Side-chain requirements of a minibinder for an SRPBCC family protein

The starting design is a 70-residue minibinder with two helices that lie along a β-strand of the target, an SRPBCC family protein from Actinomycetota, and reach a nearby helix and loops.

Target sequence: MSTGSASITIDRPPAEVWAAIADITRMGDWSPECIAGRWVGGATGPAIGATFEGDNVAKLAGRTIKKWTTTSEVTACEPGAVFEFVAEGYTTWRYSFEAAGTGTRVTETFDYTAKGFMGFVYDKVLFRPKAMTKGMQRTLERVKAGLEHP

Starting design: LRRLIAIIVYLQYLHDIIQLRAKLAEAKAKIEAAGGNASELDREEYERVLRRYEDQKRNAYENYQKYLAQ

The predicted pose of the binder on its target:
Amino acid sequence: MSTGSASITIDRPPAEVWAAIADITRMGDWSPECIAGRWVGGATGPAIGATFEGDNVAKLAGRTIKKWTTTSEVTACEPGAVFEFVAEGYTTWRYSFEAAGTGTRVTETFDYTAKGFMGFVYDKVLFRPKAMTKGMQRTLERVKAGLEHP
Amino acid sequence: LRRLIAIIVYLQYLHDIIQLRAKLAEAKAKIEAAGGNASELDREEYERVLRRYEDQKRNAYENYQKYLAQ
């Protein structure tokens, strides 16, 4: 089991922060890794069972070293409170939103189980949990900046 | 150091390709089980998985040519 977590306080109401994050078509505005998102399989927005694709890049020293697309399914969707999806059937990404005065405390978590030799390489040689955690912090910072300074 | 990173990335692409080949077989099996009456959503899923599979083969080839074949 590999996991990671990041949190931030954003000085906007929970419903507004939730709407920005749950609109995966805006993922390219926030994520250093995901450059585009789109609803697929008949989905048009966030709802349990909705599926979406994400186009992703990995960079080293500002240069793209890998590109790939993922498919994800929304597994929790409660406006202002939670948004959760499972990427490729095994990585769970969860956002929780709690009122903090006039703002929102957002907590982002991931979990997955890497299996076999390639799972070992992924976790121990490539340090993916650390990289994913850094990416989460940057994503939350960009969402904060974008919502607080439109 | 660049060569080692390129090898690791190439192995990641190969892993992706193996996983996508399995997903493609599953999506194709749904269409074949329908006997010509596959839903539009299932056909669209097959086409999306096929596109991802072909893209990762191309990305792996380009990575190999740029960093490893030299």

The binder's first helix sets Ile5, Ile8 and Val9 against target Leu60, Leu126 and Ile65, respectively. Binder Tyr13, with Arg52 and Gln56 from the second helix, forms hydrogen bonds to the strand's backbone, while charged side chains pair with target Glu53, Lys66 and Glu88. All structures here are computed, and each effect on binding is a judgement from a model's assessment of the interface, not a measurement. Each variant is made from, and compared with, the best design so far, called the template.

The first variant combines p.Tyr13Phe, p.Leu41Ser and p.Gln56Val. Binder Tyr13 and Gln56 both hydrogen-bond to the backbone of target Lys67 and rest against Lys66 and Trp68, respectively, while binder Leu41 meets target Gly41. Predicted binding is greatly reduced, and the binder can no longer be placed reliably. Neither phenylalanine nor valine can supply those hydrogen bonds, a plausible cause, although the three mutations are not separated here.

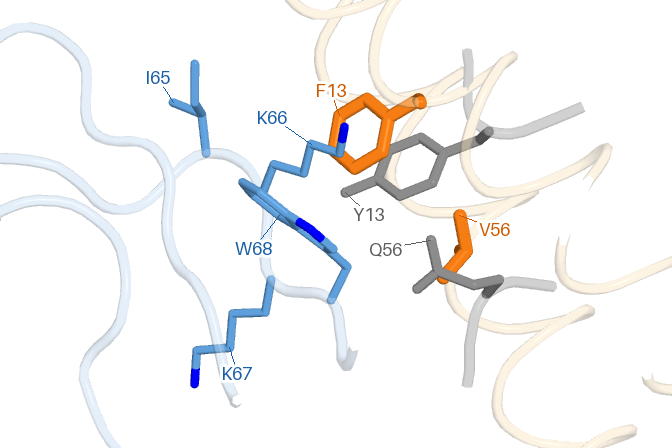
The p.Tyr13Phe and p.Gln56Val sites beside target Lys66, Lys67 and Trp68, with old side chains in gray, new ones in orange and target residues in blue. Dashes in these pictures mark polar contacts in a single prediction; only those that persist from model to model count as bonds in the text.

Taken alone, p.Tyr13Phe keeps the ring that lies against target Lys66 and removes the hydroxyl that bonds to the Lys67 backbone. Predicted affinity is far lower, with no dependable binding arrangement. Since only the hydroxyl differs, its hydrogen bond probably helps hold the first helix in register with the strand.

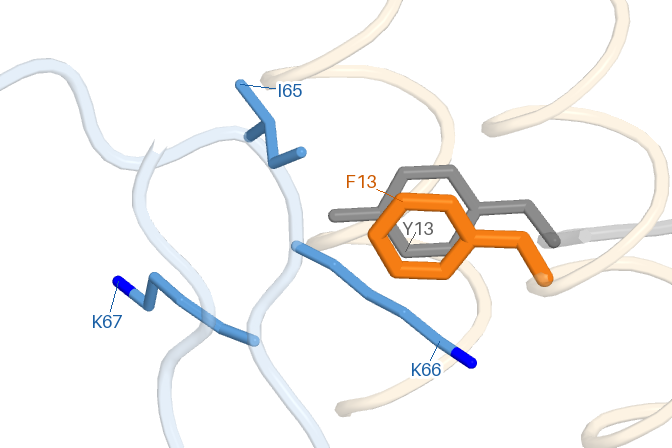
The p.Tyr13Phe mutation beside target Ile65, Lys66 and Lys67.

Late in the second helix, p.Asn63Phe replaces an asparagine that only grazes target Ile65. Predicted binding is improved, and this variant becomes the template. The new ring packs against Ile65, and it likely suits that aliphatic side chain better than a polar amide does. Elsewhere, binder Gln12 gains contact with target Met118 and binder Asn59 with target Lys67, while binder Val9 leaves target Lys66.

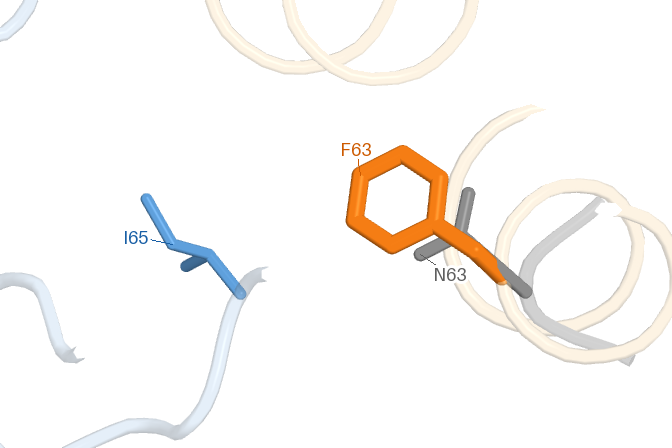
The p.Asn63Phe mutation beside target Ile65.

The next variant joins p.Tyr13Phe to p.Asp16Ala and p.Arg52Ala. Binder Tyr13 bonds to the target backbone, Asp16 pairs with target Lys66, and binder Arg52 hydrogen-bonds to target Thr71 and the Thr69 backbone while forming a salt bridge with Glu88. Predicted binding is sharply reduced, and the model finds no convincing placement. Losing the tyrosine hydroxyl could explain this by itself, so the cost of either alanine is unknown.

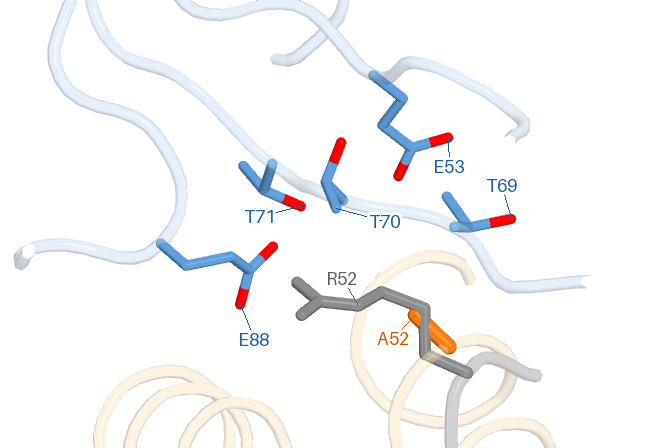
The p.Arg52Ala site with target Thr69, Thr71 and Glu88.

In the first helix, p.Ile5Val shortens a side chain that rests on target Leu60. Predicted binding is essentially unchanged, and the template keeps isoleucine. Valine only brushes Leu60, suggesting that close packing at this spot contributes little.

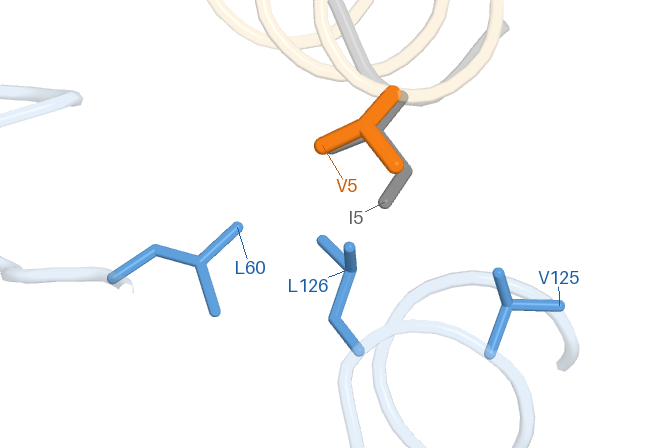
The p.Ile5Val mutation with target Leu60, Val125 and Leu126.

Another variant carries p.Leu1Ser, p.Arg48Lys and p.Phe63Trp. Binder Leu1 has no persistent partner, Arg48 lies against target Val40 and pairs with Glu53, and binder Phe63 covers target Ile65. Predicted affinity is much lower. The complex is too uncertain for new contacts to be read; lysine may reproduce arginine's interactions poorly, or tryptophan may be too bulky.

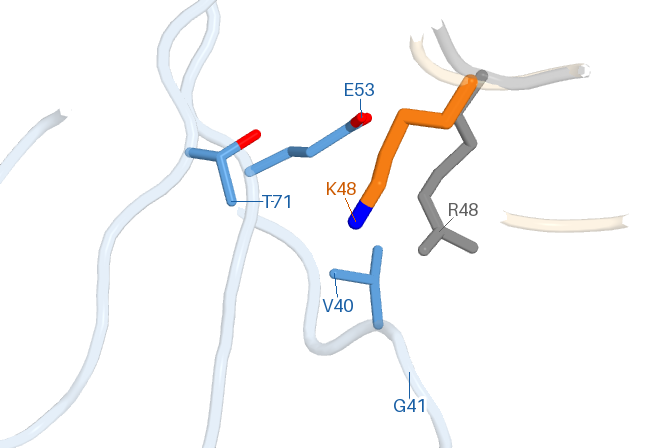
The p.Arg48Lys site, overlaid on the template's pose, with target Val40, Gly41 and Glu53.

With p.Gln56Tyr, an aromatic ring replaces the amide that bonds to the backbone of target Lys67 and sits against Trp68. Predicted binding is strongly reduced, and no reliable pose emerges. Tyrosine can form hydrogen bonds, but its hydroxyl lies at the end of a rigid ring and probably cannot take the amide's position.

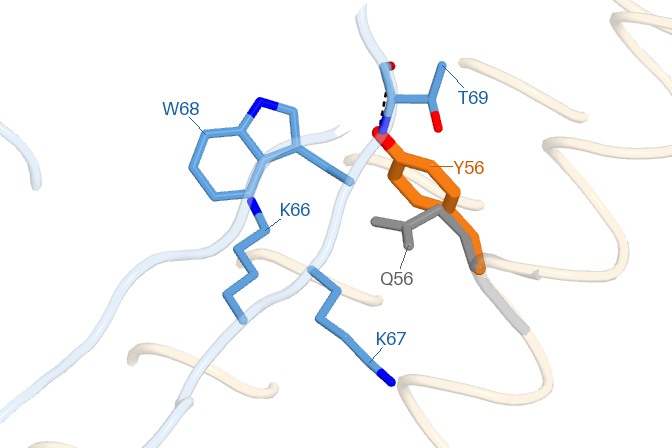
The p.Gln56Tyr mutation beside target Lys66 through Thr69.

The pair p.Val9Phe and p.Leu41Ala alters residues that touch target Ile65 and Gly41, respectively. The result is a far lower predicted affinity. Binder Phe9 reaches both Ile65 and Leu126 of the target, but binder Ala41 makes no lasting contact, and binder Gln12 loses target Met118. The ring may crowd the first helix, or the shorter alanine may leave the second less supported; the pair does not distinguish these possibilities.

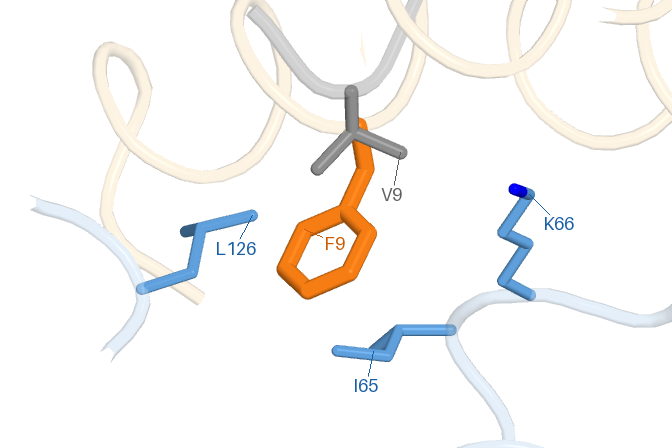
The p.Val9Phe site with target Ile65, Lys66 and Leu126.

The mutation p.Gln56Phe places a nonpolar ring where glutamine meets target Trp68 and the Lys67 backbone. Predicted binding is greatly reduced, leaving the binder's position uncertain. As with tyrosine, the likely explanation is that an aromatic neighbour for Trp68 cannot substitute for the backbone hydrogen bond.

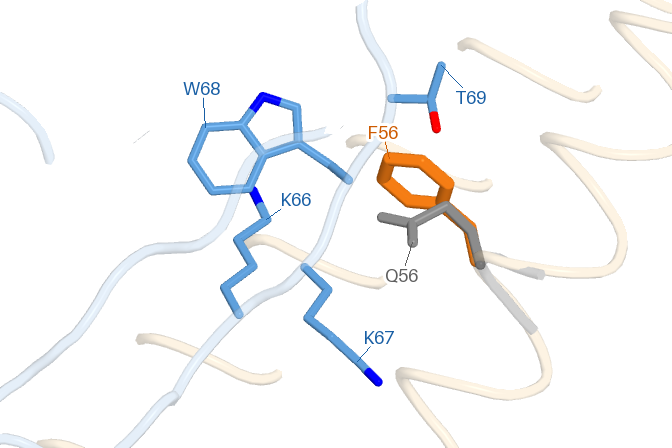
The p.Gln56Phe mutation beside target Lys66 through Thr69.

Along the second helix, p.Arg48Tyr, p.Phe63Asn and p.Tyr67His are introduced together. Binder Arg48 engages target Val40 and Glu53, binder Phe63 covers target Ile65, and binder Tyr67 skims target Arg63 and Thr64. Predicted affinity is much lower, and the complex is poorly defined. The variant gives up a salt bridge and reverses the earlier gain at position 63, either of which could contribute.

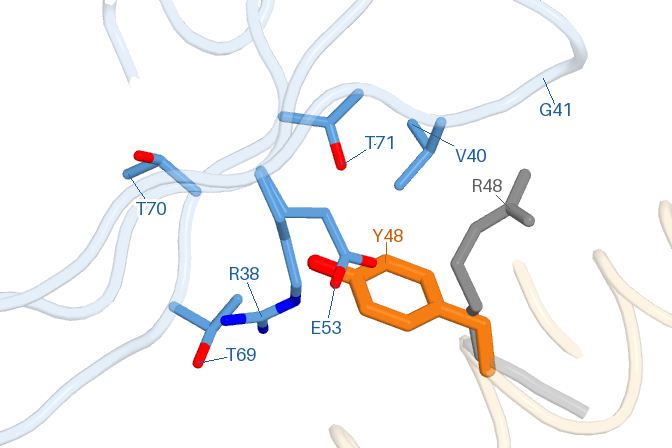
The p.Arg48Tyr site, overlaid on the template's pose, with target Val40, Glu53 and Thr71.

On the same helix, p.Arg52Tyr, p.Phe63Tyr and p.Tyr67Met change the arginine linking target Thr69, Thr71 and Glu88, the ring on target Ile65, and the light contact with target Arg63 and Thr64. Predicted binding is severely reduced, with no trustworthy placement. Disruption of the arginine's polar network is a reasonable explanation, though the other mutations may share responsibility.

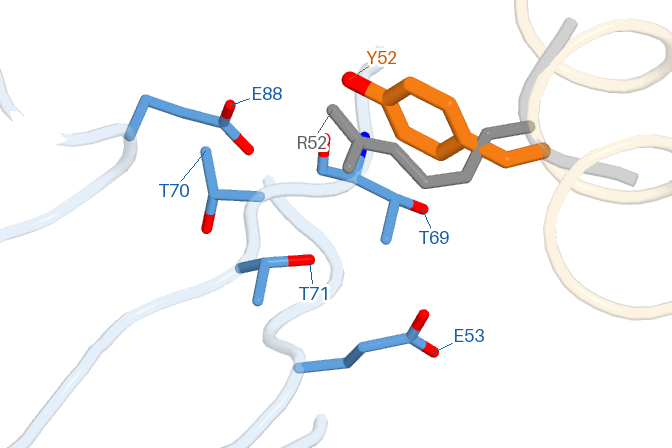
The p.Arg52Tyr site, overlaid on the template's pose, with target Thr69, Thr71 and Glu88.

The first helix next receives p.Ile8Tyr, p.Tyr13Ile and p.Asp16Arg. In the template, Ile8 nestles against target Val121 and Leu126, binder Tyr13 bonds to the strand, and binder Asp16 pairs with target Lys66. Predicted affinity is far lower, and the model cannot settle on an arrangement. The missing tyrosine hydroxyl may suffice, and arginine beside Lys66 would be expected to add repulsion.

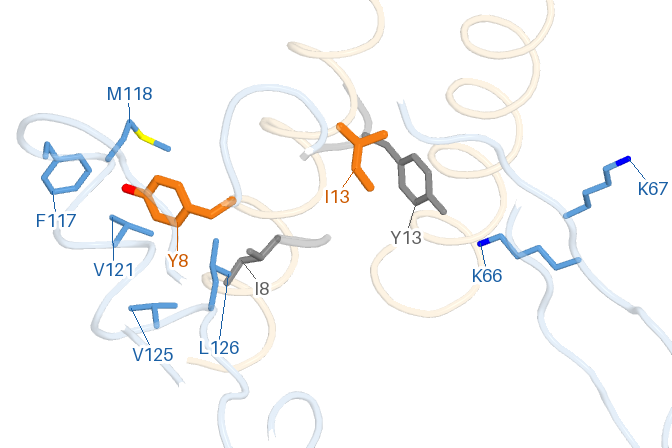
The p.Ile8Tyr and p.Tyr13Ile sites with target Lys66, Lys67, Val121 and Leu126.

The mutations p.Glu44Asp and p.Asn59His affect a second-helix glutamate with no regular partner and an asparagine lying against target Lys67. Predicted affinity is higher, and both enter the template. Binder His59 keeps the Lys67 contact, and binder Asp44 just reaches target Gly41. Binder Ile8 and Gln12 now meet target Tyr122, with Gln12 leaving target Met118. Histidine may offer the lysine a broader surface, but these contacts do not establish which mutation helps.

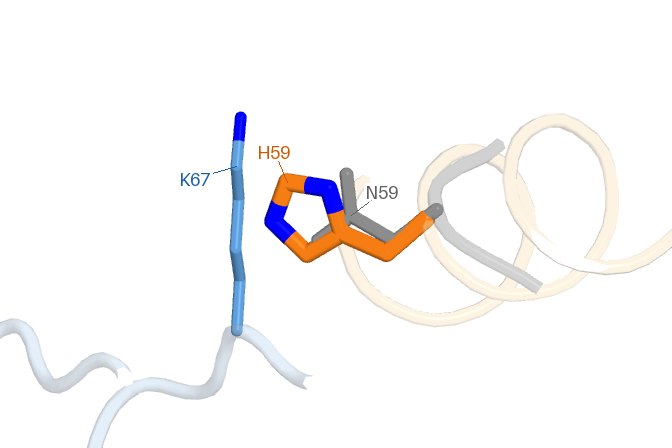
The p.Asn59His site beside target Lys67.

Early in the second helix, p.Glu40Pro replaces a residue with no sustained target contact. Predicted binding is about the same, so the template stands. Proline also stays clear of the target and is perhaps tolerated because it disturbs a helix least near its beginning.

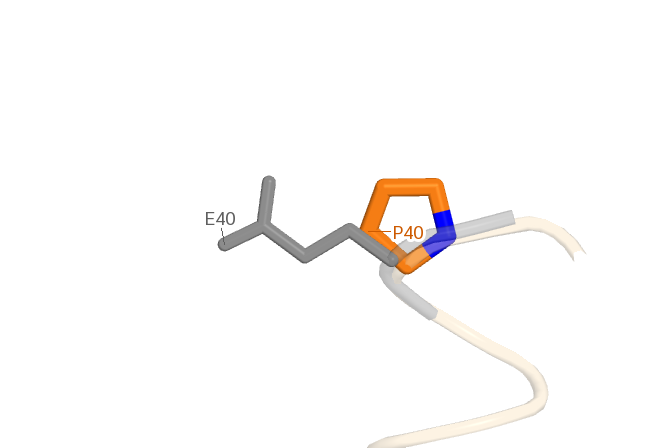
The p.Glu40Pro mutation, with no target residue near enough to be drawn.

A further variant combines p.Gln12Ser, p.Glu26Ala and p.Arg43Lys. Of the original residues, only Gln12 consistently touches the target, at Tyr122. Predicted binding is improved, and all three mutations are carried forward. Binder Ser12 still lies against Tyr122 and now hydrogen-bonds to it and to target Lys66. Binder His15 gains target Met118, binder Arg52 gains target Thr70, and binder Ile8 shifts from target Tyr122 and Val125 to Leu126. A small hydroxyl side chain bridging the target's strand and helix is the likeliest explanation, although serine is not tested alone.

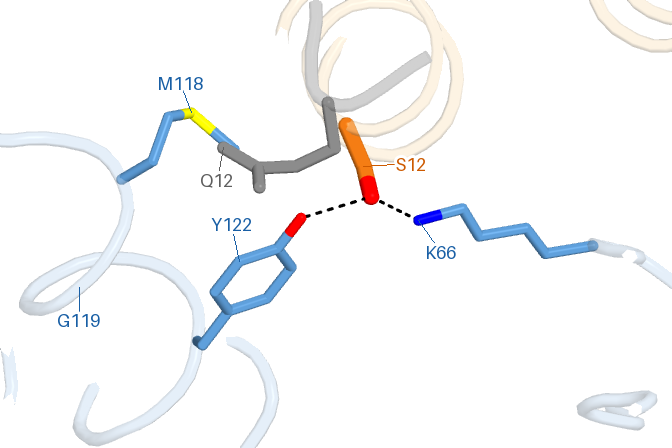
The p.Gln12Ser site with target Lys66, Met118 and Tyr122.

In this template, p.Gln56Trp replaces the glutamine that still contacts target Trp68 and bonds to the Lys67 backbone. Predicted affinity is far lower. The indole keeps the Trp68 contact but lacks the backbone bond. Elsewhere, binder Leu1 reaches target Ile65, binder Asp16 bonds to target Tyr122, and the bond from binder Ser12 to that tyrosine gives way to one involving backbone. All three aromatic replacements thus point to a need for glutamine's slender shape and hydrogen bond.

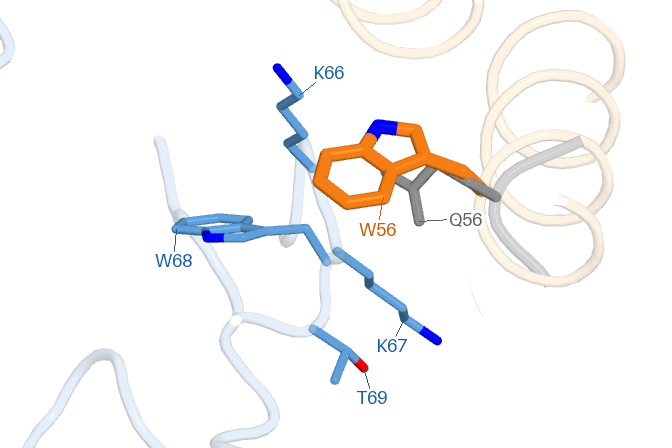
The p.Gln56Trp mutation beside target Lys66 through Thr69.

The pair p.Lys23Arg and p.Arg48Tyr changes the salt-bridge partners of target Glu88 and Glu53, respectively. Predicted binding is greatly reduced. Binder Arg23 preserves its bridge, while Tyr48 lies against target Glu53 and Thr71 and hydrogen-bonds to Glu88 and the Thr71 backbone. However, binder Ser12 loses its bond to target Tyr122, and binder Leu41 and Arg52 lose their packing against target Gly41 and Thr70. The neutral tyrosine probably cannot make up for the charge pairing with Glu53, though an effect of Arg23 is not excluded.

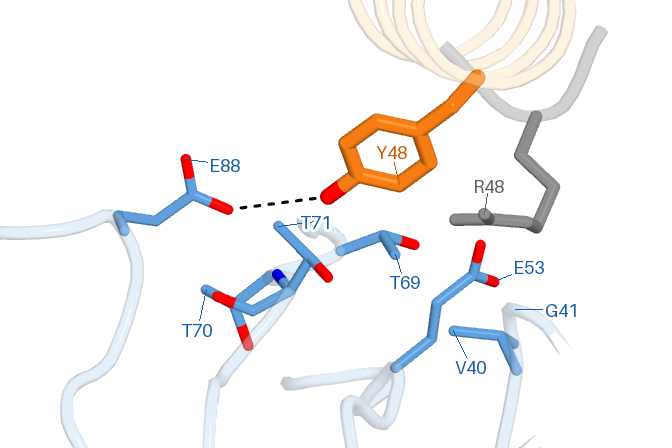
The p.Arg48Tyr site with target Val40, Glu53, Thr71 and Glu88.

In the first helix, p.Leu11Phe enlarges a residue in glancing contact with target Met118. Predicted binding is effectively unchanged, and leucine is retained. The ring likewise only grazes Met118, so it presumably adds little buried surface.

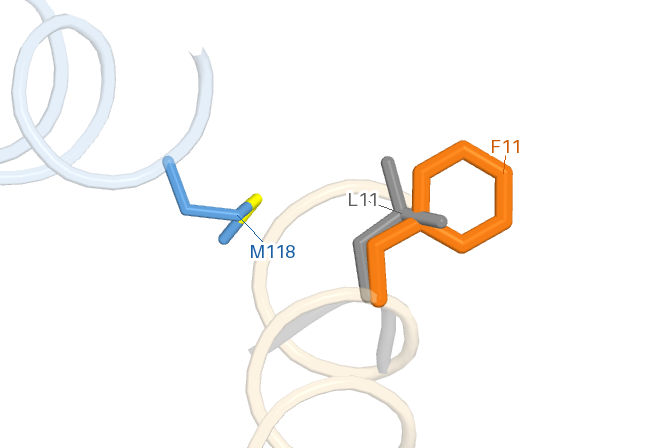
The p.Leu11Phe mutation beside target Met118.

The best design overall carries p.Gln12Ser, p.Glu26Ala, p.Arg43Lys, p.Glu44Asp, p.Asn59His and p.Asn63Phe. Its predicted affinity is far higher than that of the starting design, and its interface is modelled with confidence.

Final design: LRRLIAIIVYLSYLHDIIQLRAKLAAAKAKIEAAGGNASELDKDEYERVLRRYEDQKRHAYEFYQKYLAQ

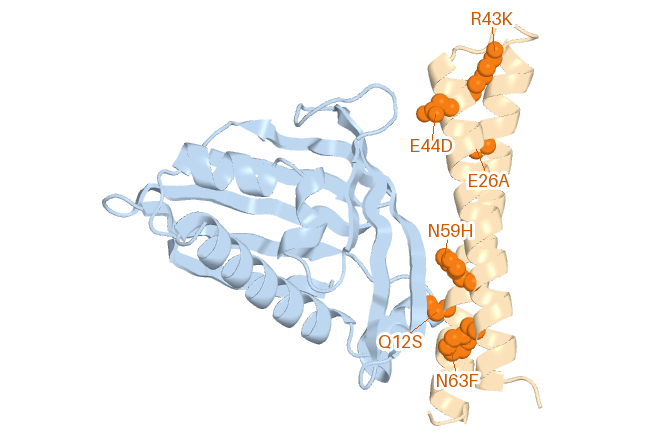
The whole final complex, with the target in pale blue, the binder in pale orange and side chains that differ from the start as orange spheres.

For this target, the predictions favor a binder whose side chains hydrogen-bond to the strand backbone. The evidence is clearest for binder Tyr13 and Gln56, both directed at target Lys67. They also favor phenylalanine at binder position 63, covering target Ile65. With less certainty, because the mutations come in groups, they support arginines at binder positions 48 and 52 facing target Glu53 and Glu88, aspartate at 16 facing target Lys66, serine at 12 between target Lys66 and Tyr122, and histidine at 59 against target Lys67.

The mutations tried at binder positions 5, 11 and 40 make little predicted difference. The predictions disfavor removing the Tyr13 hydroxyl or placing an aromatic ring at position 56, as well as combinations that replace Arg48 or Arg52, or that enlarge Val9 while trimming Leu41. Added hydrophobic surface appears useful where it meets a nonpolar partner and leaves the polar contacts along the strand intact.